# Design review: an antibody Fv against the pilus assembly protein HicB

The target is the pilus assembly protein HicB from Secundilactobacillus, possibly a single domain of it.

Target sequence: MTTQDHLGNDIELNLTLDAQLYSRLTAIAADKGLPLNAYIVSVLEQVKVSETFEKRQVIGQQVTGRALAADDLVSVAGIYYRYQLADQRPVDPSAKYVVIAANGNSLTLRQL

Starting Fv, with heavy and light chains each numbered sequentially: VH: EVQLVESGGGLVQPGGSLRLSCAASGFTLSGYSMHWVRQAPGKGLEWVASIMTLVGRTSYADSVKGRFTISADTSKNTAYLQMNSLRAEDTAVYYCARLQRGEDGSPYLAYWGQGTLVTVSS VL: DIQMTQSPSSLSASVGDRVTITCRASQSIDILLAWYQQKPGKAPKLLIYSASTLQSGVPSRFSGSRSGTDFTLTISSLQPEDFATYYCQQLLSKPLTFGQGTKVEIK

Predicted starting complex, target first:
């Protein structure tokens, strides 16, 4: 990986996937009209070297509005963060939110 | 078996201080938000304070802010409520409770201790 | 702050009666409401969370429902052990406020 491979440089990996994950990825790939392998590669190609590892792990994660109730912090991937809502409206407990930015211990959440 | 046991209540003069303890067993305190709820004699329930124990984030009702301090000692699996500048209106049974969340993230107070009585009187 | 208005403040009923207790939230709280039972000298006991979900070990004669900001606890057939005070609580935002309570007395 750290060096450019020669021509014909595809590398094969054997992965063991949880059955539920496999089913979800297969459904998404079918919806996009892609072979599963091509879809998985397209997701992996979105990993960018220029961002911190920590920020990359949380962006795109989803939380329920109900998980934002009662406490001032939200748990994402086992870590508590402060949060702000992108639209600056009150929490809608019936909605879902996605992490669109991470700045230190603070997340920006957008309602889906 | 989840259990919460409060202690440290008693009779104290106005302006005095007390520290309440909430000893937890059957679970590790660090994974939960812990809450204090009080009930004055013959009255309803009033939320007082909470702590998110893993990170130490605290919150207080306006009626106690600046006078009460909630804390936790994870090595002793115990939450505390330090009550300073006590007033007659702080007379109540003080309960500790553990916040629980359902699968959809919905919070609720599932486990309660037996309560400890604090009486503030001249 | 979110106010919880609970009614009635007390009621008397006979064993076997259907009993209904209501709470109104001062603003939308979605389903984030719990019902508690408290007997004299005892801690509150959770009956219902998320407006209508029955806590494990609670008898099926207890049920909860929601219409907008109005919430109802129903006891379908009152039993002698149901003599208690009942409280609702909102769990959307701090302070996590309670209703004033409803005392249920057995005739």
């Amino acid at each position: 990986m750290t060096t450019q491979d020669h021509l014909g440089n595809d590398i094969e990996l054997n992965l063991t996937l949880d059955a539920q994950l496999y089913s979800r990825l297969t459904a998404i790939a079918a919806d996009k009209g892609l072979p599963l392998n091509a879809y998985i590669v397209s997701v992996l190609e979105q990993v960018k070297v220029s961002e911190t590892f920590e920020k990359r792990q949380v962006i795109g994660q989803q939380v329920t509005g109900r998980a934002l109730a009662a406490d001032d912090l939200v748990s994402v991937a086992g870590i508590y963060y402060r949060y702000q809502l992108a639209d600056q409206r009150p929490v809608d407990p019936s909605a879902k939110y996605v992490v669109i930015a991470a700045n230190g211990n603070s997340l920006t959440l957008r309602q889906l | 078996e989840v259990q919460l046991v409060e202690s440290g209540g008693g009779l104290v003069q106005p302006g005095g201080s007390l520290r309440l303890s909430c000893a937890a067993s059957g679970f590790t305190l660090s994974g939960y938000s812990m809450h204090w709820v009080r009930q004055a004699p013959g009255k309803g329930l009033e939320w007082v304070a909470s702590i998110m124990t893993l990170v130490g984030r605290t919150s207080y009702a306006d009626s106690v802010k600046g006078r009460f301090t909630i804390s936790a000692d994870t090595s002793k699996n115990t939450a505390y409520l330090q009550m300073n500048s006590l007033r007659a209106e702080d007379t109540a049974v003080y309960y500790c409770a553990r916040l629980q969340r359902g699968e959809d993230g919905s919070p609720y107070l599932a486990y309660w201790g037996q309560g400890t009585l604090v009486t503030v009187s001249s | 702050d979110i106010q919880m208005t609970q009614s009635p403040s007390s009621l008397s009923a006979s064993v076997g009666d259907r009993v209904t207790i209501t709470c109104r939230a001062s603003q939308s709280i979605d389903i984030l409401l719990a019902w508690y039972q408290q007997k004299p000298g005892k801690a509150p006991k959770l009956l219902i969370y998320s407006a209508s979900t029955l806590q494990s070990g609670v008898p099926s004669r207890f049920s909860g429902s929601r219409s907008g900001t109005d919430f109802t606890l129903t006891i379908s057939s009152l039993q002698p052990e149901d003599f208690a005070t009942y409280y609702c609580q909102q769990l959307l935002s701090k302070p996590l406020t309670f209703g004033q309570g409803t005392k249920v007395e057995i005739k």

All structures here are computer models of the complex, and all binding outcomes are predictions drawn from them, not measurements.

## 1. Heavy 35

The first mutant changes heavy H to K at position 35, in CDR-H1, where the histidine has no steady contact with the target. Following this replacement, the complex is predicted to be more stable.

K35 forms a salt bridge with target D71, and light K94 gains one with target D72. Lysine's length and positive charge probably let it reach the carboxylate. This mutant becomes the parent, the best design so far and the basis for further replacements.

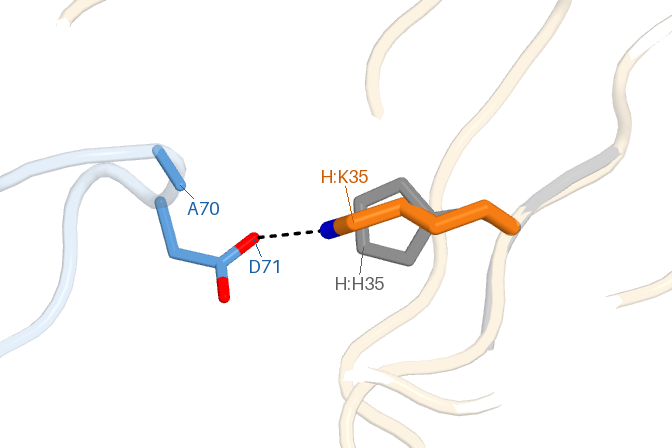
Heavy H to K at position 35 near target A70 and D71, with the old side chain gray, the new one orange and target residues blue. The close-ups each come from a single predicted structure, whose polar contacts are dashed; the discussion ignores those that don't recur across predictions.

## 2. Heavy 35, 52, 105 and 107

The heavy chain takes K to R at position 35, M to I at 52, G to L at 105 and P to R at 107. On the target, the old residues respectively pair with D71, pack against L73 and Y80, graze T64, R66 and A67, and rest on A69 and A70. Predicted binding deteriorates sharply versus the parent.

No reliable pose emerges. Larger side chains may crowd the CDR-H3 contact, but no single replacement can be blamed.

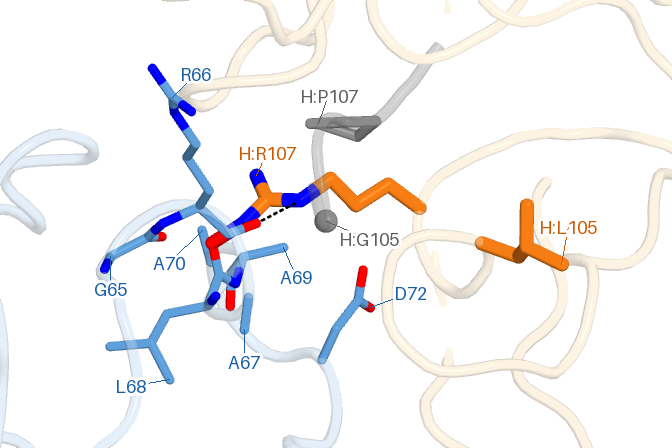
Heavy P to R at position 107 and G to L at 105, beside target residues 65 to 70 and D72.

## 3. Heavy 57, 101 and 105, light 93

The replacements are heavy R to F at position 57, R to S at 101 and G to A at 105, plus light S to P at 93. Heavy R57 pairs with target D72 and touches L73. Heavy R101 bridges to target D71 and hydrogen-bonds to the backbone of R66, A67 and A69. The other two residues make only glancing contact. After these replacements, the predicted affinity is much lower.

The placement of the Fv becomes uncertain. One plausible cause is that serine cannot reproduce arginine's long-reaching hydrogen bonds.

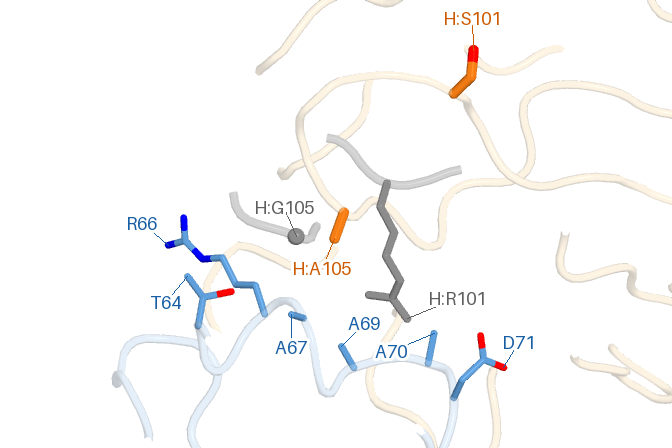
Heavy R to S at position 101 and G to A at 105, near target R66, A67, A69 and D71.

## 4. Heavy 107, light 93

Heavy P to I at position 107 accompanies light S to G at 93. The proline sits against target A69 and A70, while the serine only brushes A70. The pair is likely very detrimental to predicted binding.

The model finds no dependable pose. Removing a proline and adding a glycine could loosen both CDR3 loops around target A70.

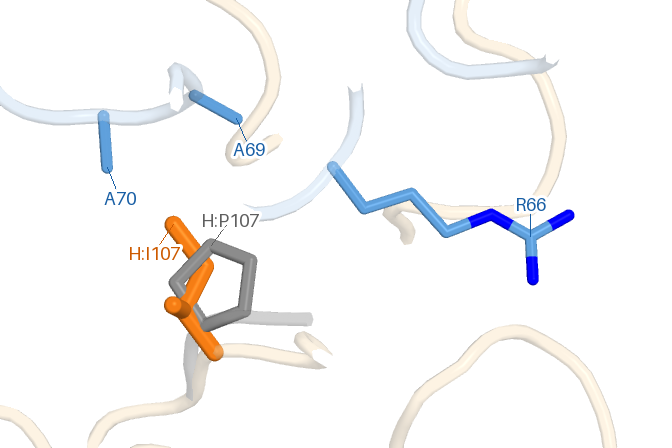
Heavy P to I at position 107, near target R66, A69 and A70.

## 5. Heavy 103 and 105, light 30 and 94

This mutant combines heavy E to S at position 103 and G to D at 105 with light D to S at 30 and K to T at 94. The heavy residues have little or no target contact. Light D30 pairs with target R66 and packs against P93, and light K94 pairs with target D72. The target is expected to be bound far worse than by the parent.

No convincing complex forms in the model, possibly because neutral serine and threonine cannot maintain those salt bridges.

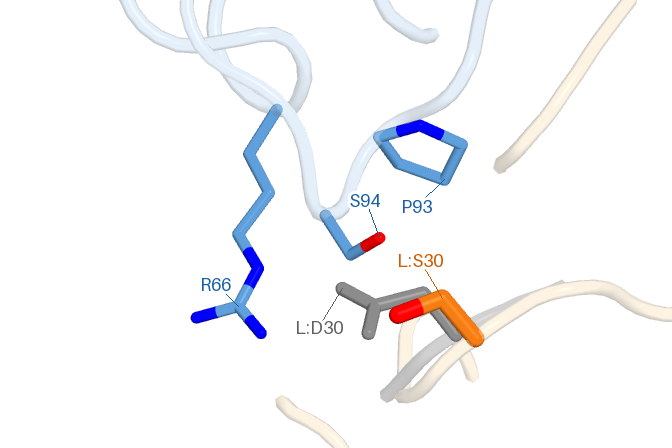
Light D to S at position 30, near target R66, P93 and S94.

## 6. Heavy 31, 35, 52 and 105

The heavy chain takes G to D at position 31, K to H at 35, M to F at 52 and G to D at 105. In the parent, G31 grazes target Y80, K35 pairs with target D71, M52 covers target L73 and Y80, and G105 skims target T64, R66 and A67. Carrying these replacements, the Fv is predicted to be a weaker binder.

D31 makes no steady contact, H35 hardly reaches target D71, and F52 keeps the methionine's partners. D105 hydrogen-bonds to target T64 and packs against R66 and A67, but neighboring heavy D104 loses its bonds to T64 and R66. Heavy R101 also releases the backbone of target A67. Reverting position 35 probably contributes, given mutant 1, and D105 may disturb its own loop.

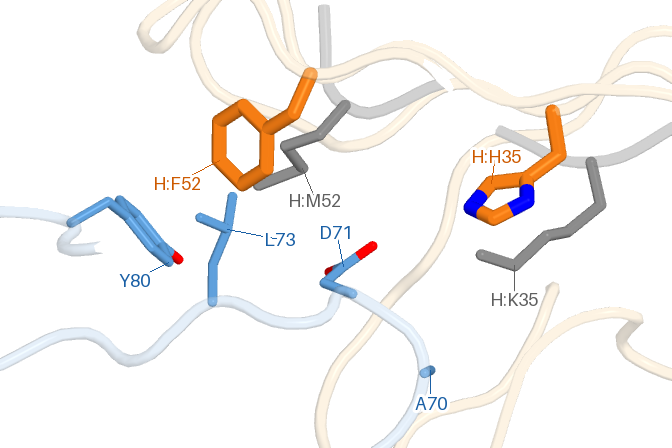
Heavy M to F at position 52 and K to H at 35, near target A70, D71, L73 and Y80.

## 7. Heavy 57, light 92

Heavy R to Y at position 57 is paired with light L to D at 92. R57 bridges to target D72 and touches L73, but lies close to the like-charged target R82. L92 packs against target P93 and shares a backbone hydrogen bond with A70. Following these replacements, the complex is predicted to be far less stable.

There is no trustworthy pose. Aspartate may be a poor partner for the nonpolar ring of target P93, although the tyrosine's effect cannot be separated out.

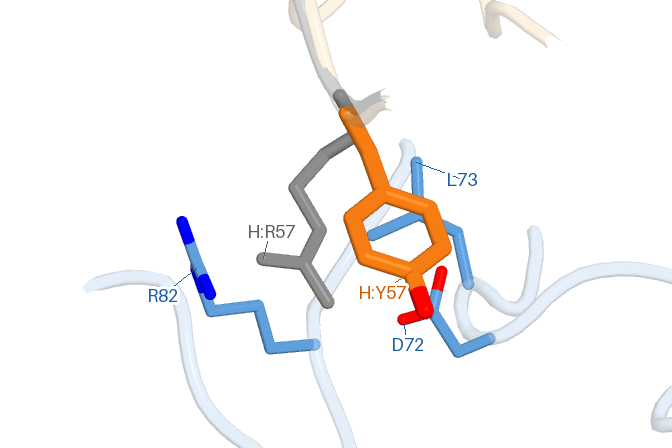
Heavy R to Y at position 57, near target D72, L73 and R82.

## 8. Heavy 52 and 57

Both replacements fall in CDR-H2: M to F at position 52 and R to F at 57. M52 lies against target L73 and Y80, while R57 touches L73 and sits between attraction to target D72 and repulsion from R82. Predicted binding improves over the parent.

F52 retains the contacts with target L73 and Y80, and F57 packs against target D71, D72 and L73. Aromatic packing and relief of the repulsion may outweigh the lost salt bridge. Each replacement appeared earlier in a poorer mutant, so those results do not rule out their individual parts. The pair is carried forward in the new parent.

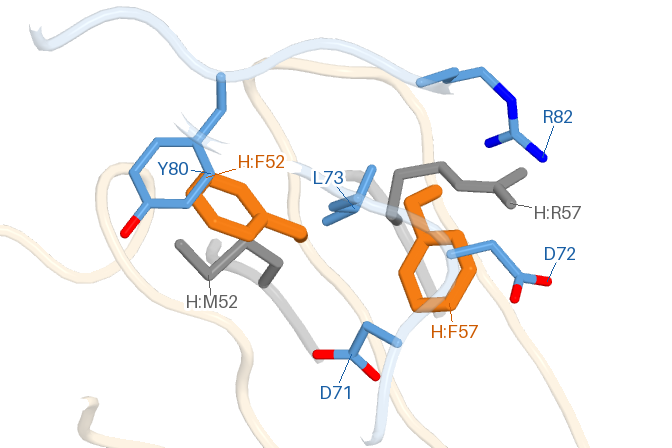
Heavy R to F at position 57 and M to F at 52, near target D71, D72, L73, Y80 and R82.

## 9. Light 91 and 96

CDR-L3 takes L to F at position 91 and L to E at 96. Both leucines meet target A70, L91 through a backbone hydrogen bond and L96 by packing. After these replacements, the computed affinity is much lower.

The pose is unresolved. A larger ring and a charge probably suit the surroundings of this small, nonpolar alanine poorly.

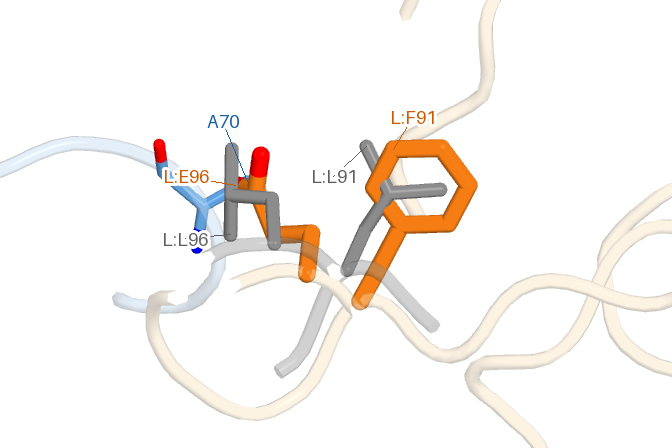
Light L to F at position 91 and L to E at 96, beside target A70.

## 10. Heavy 31, 102, 106 and 110

The heavy replacements are G to S at position 31, G to A at 102, S to Q at 106 and A to D at 110. G31 brushes target Y80 and S106 brushes target R66, while the others have no steady contact. The set is likely beneficial for predicted binding relative to the parent.

Of the new residues, only Q106 holds a steady contact, packing against target R66. Heavy D104 gains packing with target T64, while heavy R101 loses its bond to the R66 backbone. Glutamine's reach may help, as may subtle reshaping of CDR-H3, but neither is isolated. All four replacements pass into the new parent.

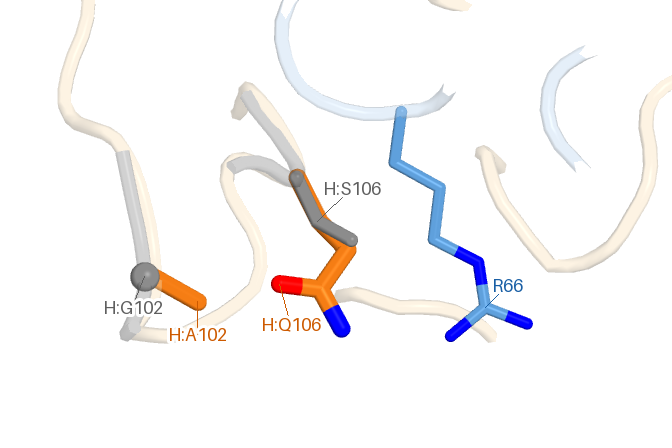
Heavy S to Q at position 106 and G to A at 102, with target R66.

## 11. Heavy 99 and 107, light 93 and 96

Heavy L to M at position 99 and P to L at 107 join light S to P at 93 and L to Y at 96. Heavy P107 and light L96 pack against target A70, which the other two only graze. The target is expected to be bound much worse than by the parent.

The model cannot place the Fv with confidence. Together, the replacements may distort the fit around target A70.

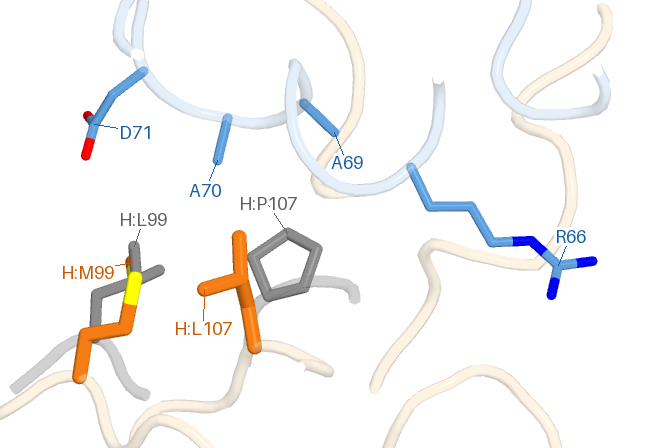
Heavy P to L at position 107 and L to M at 99, near target R66, A69, A70 and D71.

## 12. Heavy 107, light 96

Heavy P to F at position 107 comes with light L to Y at 96. The proline contacts target A69 and A70, and the leucine contacts A70. Carrying both, the Fv is predicted to be a far weaker binder.

Again no reliable pose appears. The aromatic rings probably need more room than these target alanines leave.

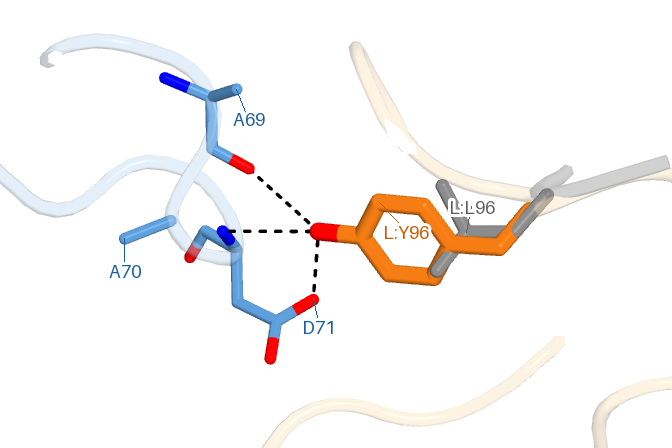
Light L to Y at position 96, near target A69, A70 and D71.

## 13. Heavy 33, light 91

The replacements are heavy S to Q at position 33 and light L to Y at 91. S33 hydrogen-bonds to target D71, and L91 bonds backbone to backbone with target A70. Following them, the modeled complex is much less stable.

Q33 keeps the bond to target D71, but Y91 loses the backbone bond and only skims target A69 and A70. Heavy R101 gains a salt bridge to target D71 while releasing the A69 backbone. Heavy F57 and D104 lose packing with target D71 and T64, respectively. The added bulk seems to shift the loop out of its close fit.

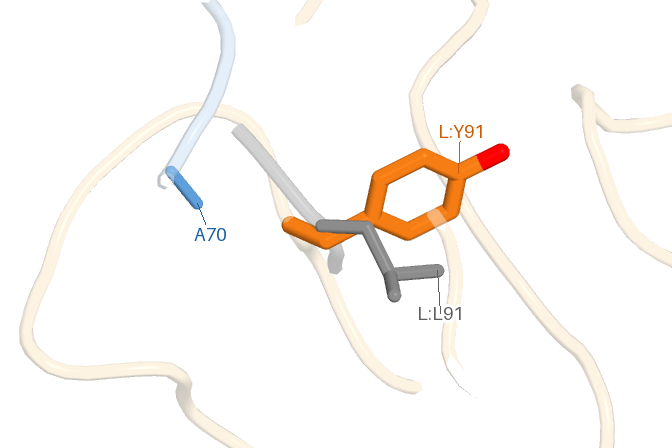
Light L to Y at position 91, beside target A70.

## 14. Heavy 55 and 99, light 94 and 96

This mutant has heavy V to L at position 55 and L to N at 99, with light K to E at 94 and L to W at 96. V55 packs against target L73 and Y80, and its backbone bonds to target R82. L99 grazes target A70 and D71, K94 pairs with target D72, and L96 rests on target A70. Predicted binding deteriorates steeply versus the parent.

No dependable pose is found. Glutamate could repel target D72, and tryptophan could crowd target A70.

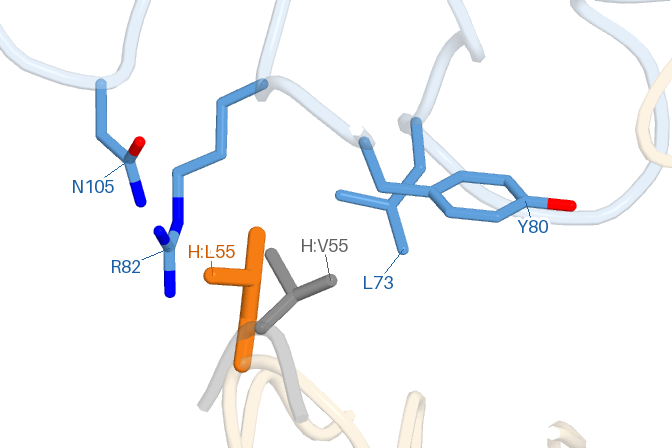
Heavy V to L at position 55, near target L73, Y80, R82 and N105.

## 15. Heavy 33 and 105

The heavy chain takes S to Y at position 33 and G to F at 105. The serine hydrogen-bonds to target D71, and the glycine lightly touches target R66 and A67. After these replacements, the predicted affinity is far lower.

The docking is uncertain. Both sites may need small residues to let the target approach closely.

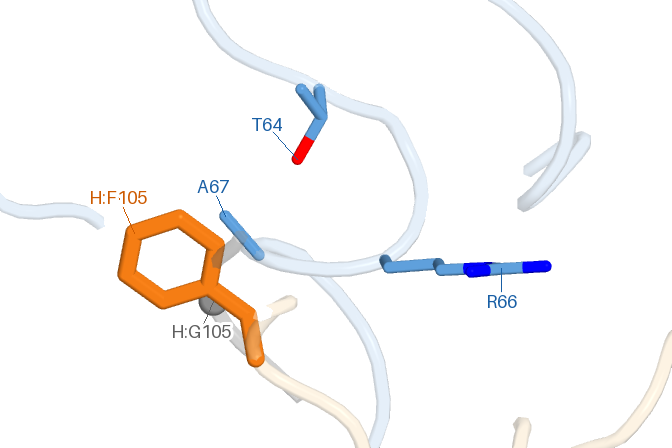
Heavy G to F at position 105, near target T64, R66 and A67.

## 16. Heavy 33, 57, 99 and 101

The heavy replacements are S to N at position 33, F to H at 57, L to T at 99 and R to F at 101. On the target, the old residues respectively hydrogen-bond to D71, pack against D71 and L73, graze A70 and D71, and bond to the backbone of A67 and A69. The set is likely highly detrimental to predicted binding.

No credible pose results. Phenylalanine cannot supply the side-chain hydrogen bonds of heavy R101, which may account for part of the loss.

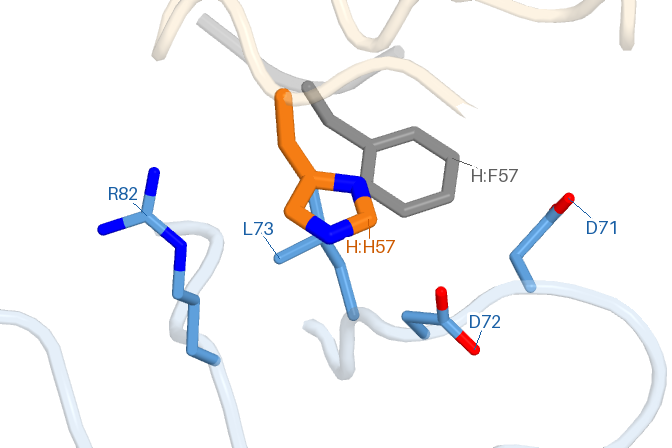
Heavy F to H at position 57, near target D71, D72, L73 and R82.

## The resulting design

Mutant 10 is the best overall, combining its own replacements with those of mutants 1 and 8, all in the heavy chain. It is predicted to bind far better than the starting Fv, with moderate confidence in the modeled interface.

Final sequence: VH: EVQLVESGGGLVQPGGSLRLSCAASGFTLSSYSMKWVRQAPGKGLEWVASIFTLVGFTSYADSVKGRFTISADTSKNTAYLQMNSLRAEDTAVYYCARLQRAEDGQPYLDYWGQGTLVTVSS VL: DIQMTQSPSSLSASVGDRVTITCRASQSIDILLAWYQQKPGKAPKLLIYSASTLQSGVPSRFSGSRSGTDFTLTISSLQPEDFATYYCQQLLSKPLTFGQGTKVEIK

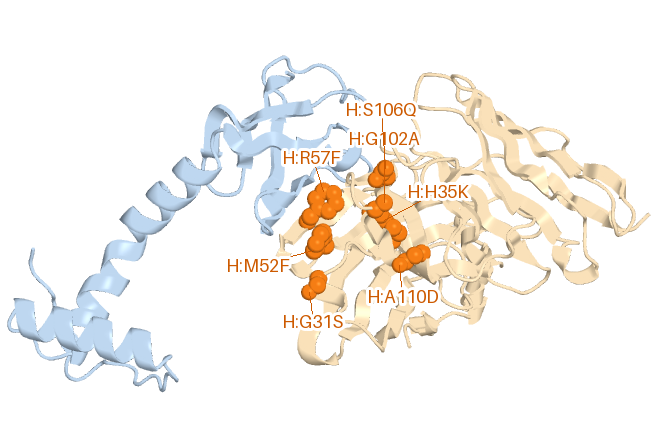
The whole final complex, with the target pale blue, the Fv pale orange and side chains that differ from the start as orange spheres.

## What the predictions favor against HicB

The interface centers on the target loop from A69 to D72. Its aspartates favor positive partners: heavy K35 for D71 and light K94 for D72, with heavy S33 adding a hydrogen bond to D71. Only K35 has support from a single replacement, so the other preferences rest on combined changes and modeled contacts.

Target A69 and A70 favor a close, nonpolar fit from heavy P107 and light L96. The target backbone here bonds to light L91 and L92 and to the side chain of heavy R101, which also reaches A67.

On one flank, target L73 and Y80 favor hydrophobic packing from heavy F52, V55 and F57, with no positive charge facing target R82. On the other, target R66 favors the carboxylates of heavy D104 and light D30, with packing from heavy Q106 and light I31 and L32. Light L32 and L92 also cover target P93.

The predictions argue against adding bulk or charge around target A70, and against removing the partners of its charged neighbors. Every mutant that replaces heavy S33, R101, G105 or P107, or light L91 or L96, fares worse, although always with other replacements present. The modeled gains all keep these residues and adjust the positions around them.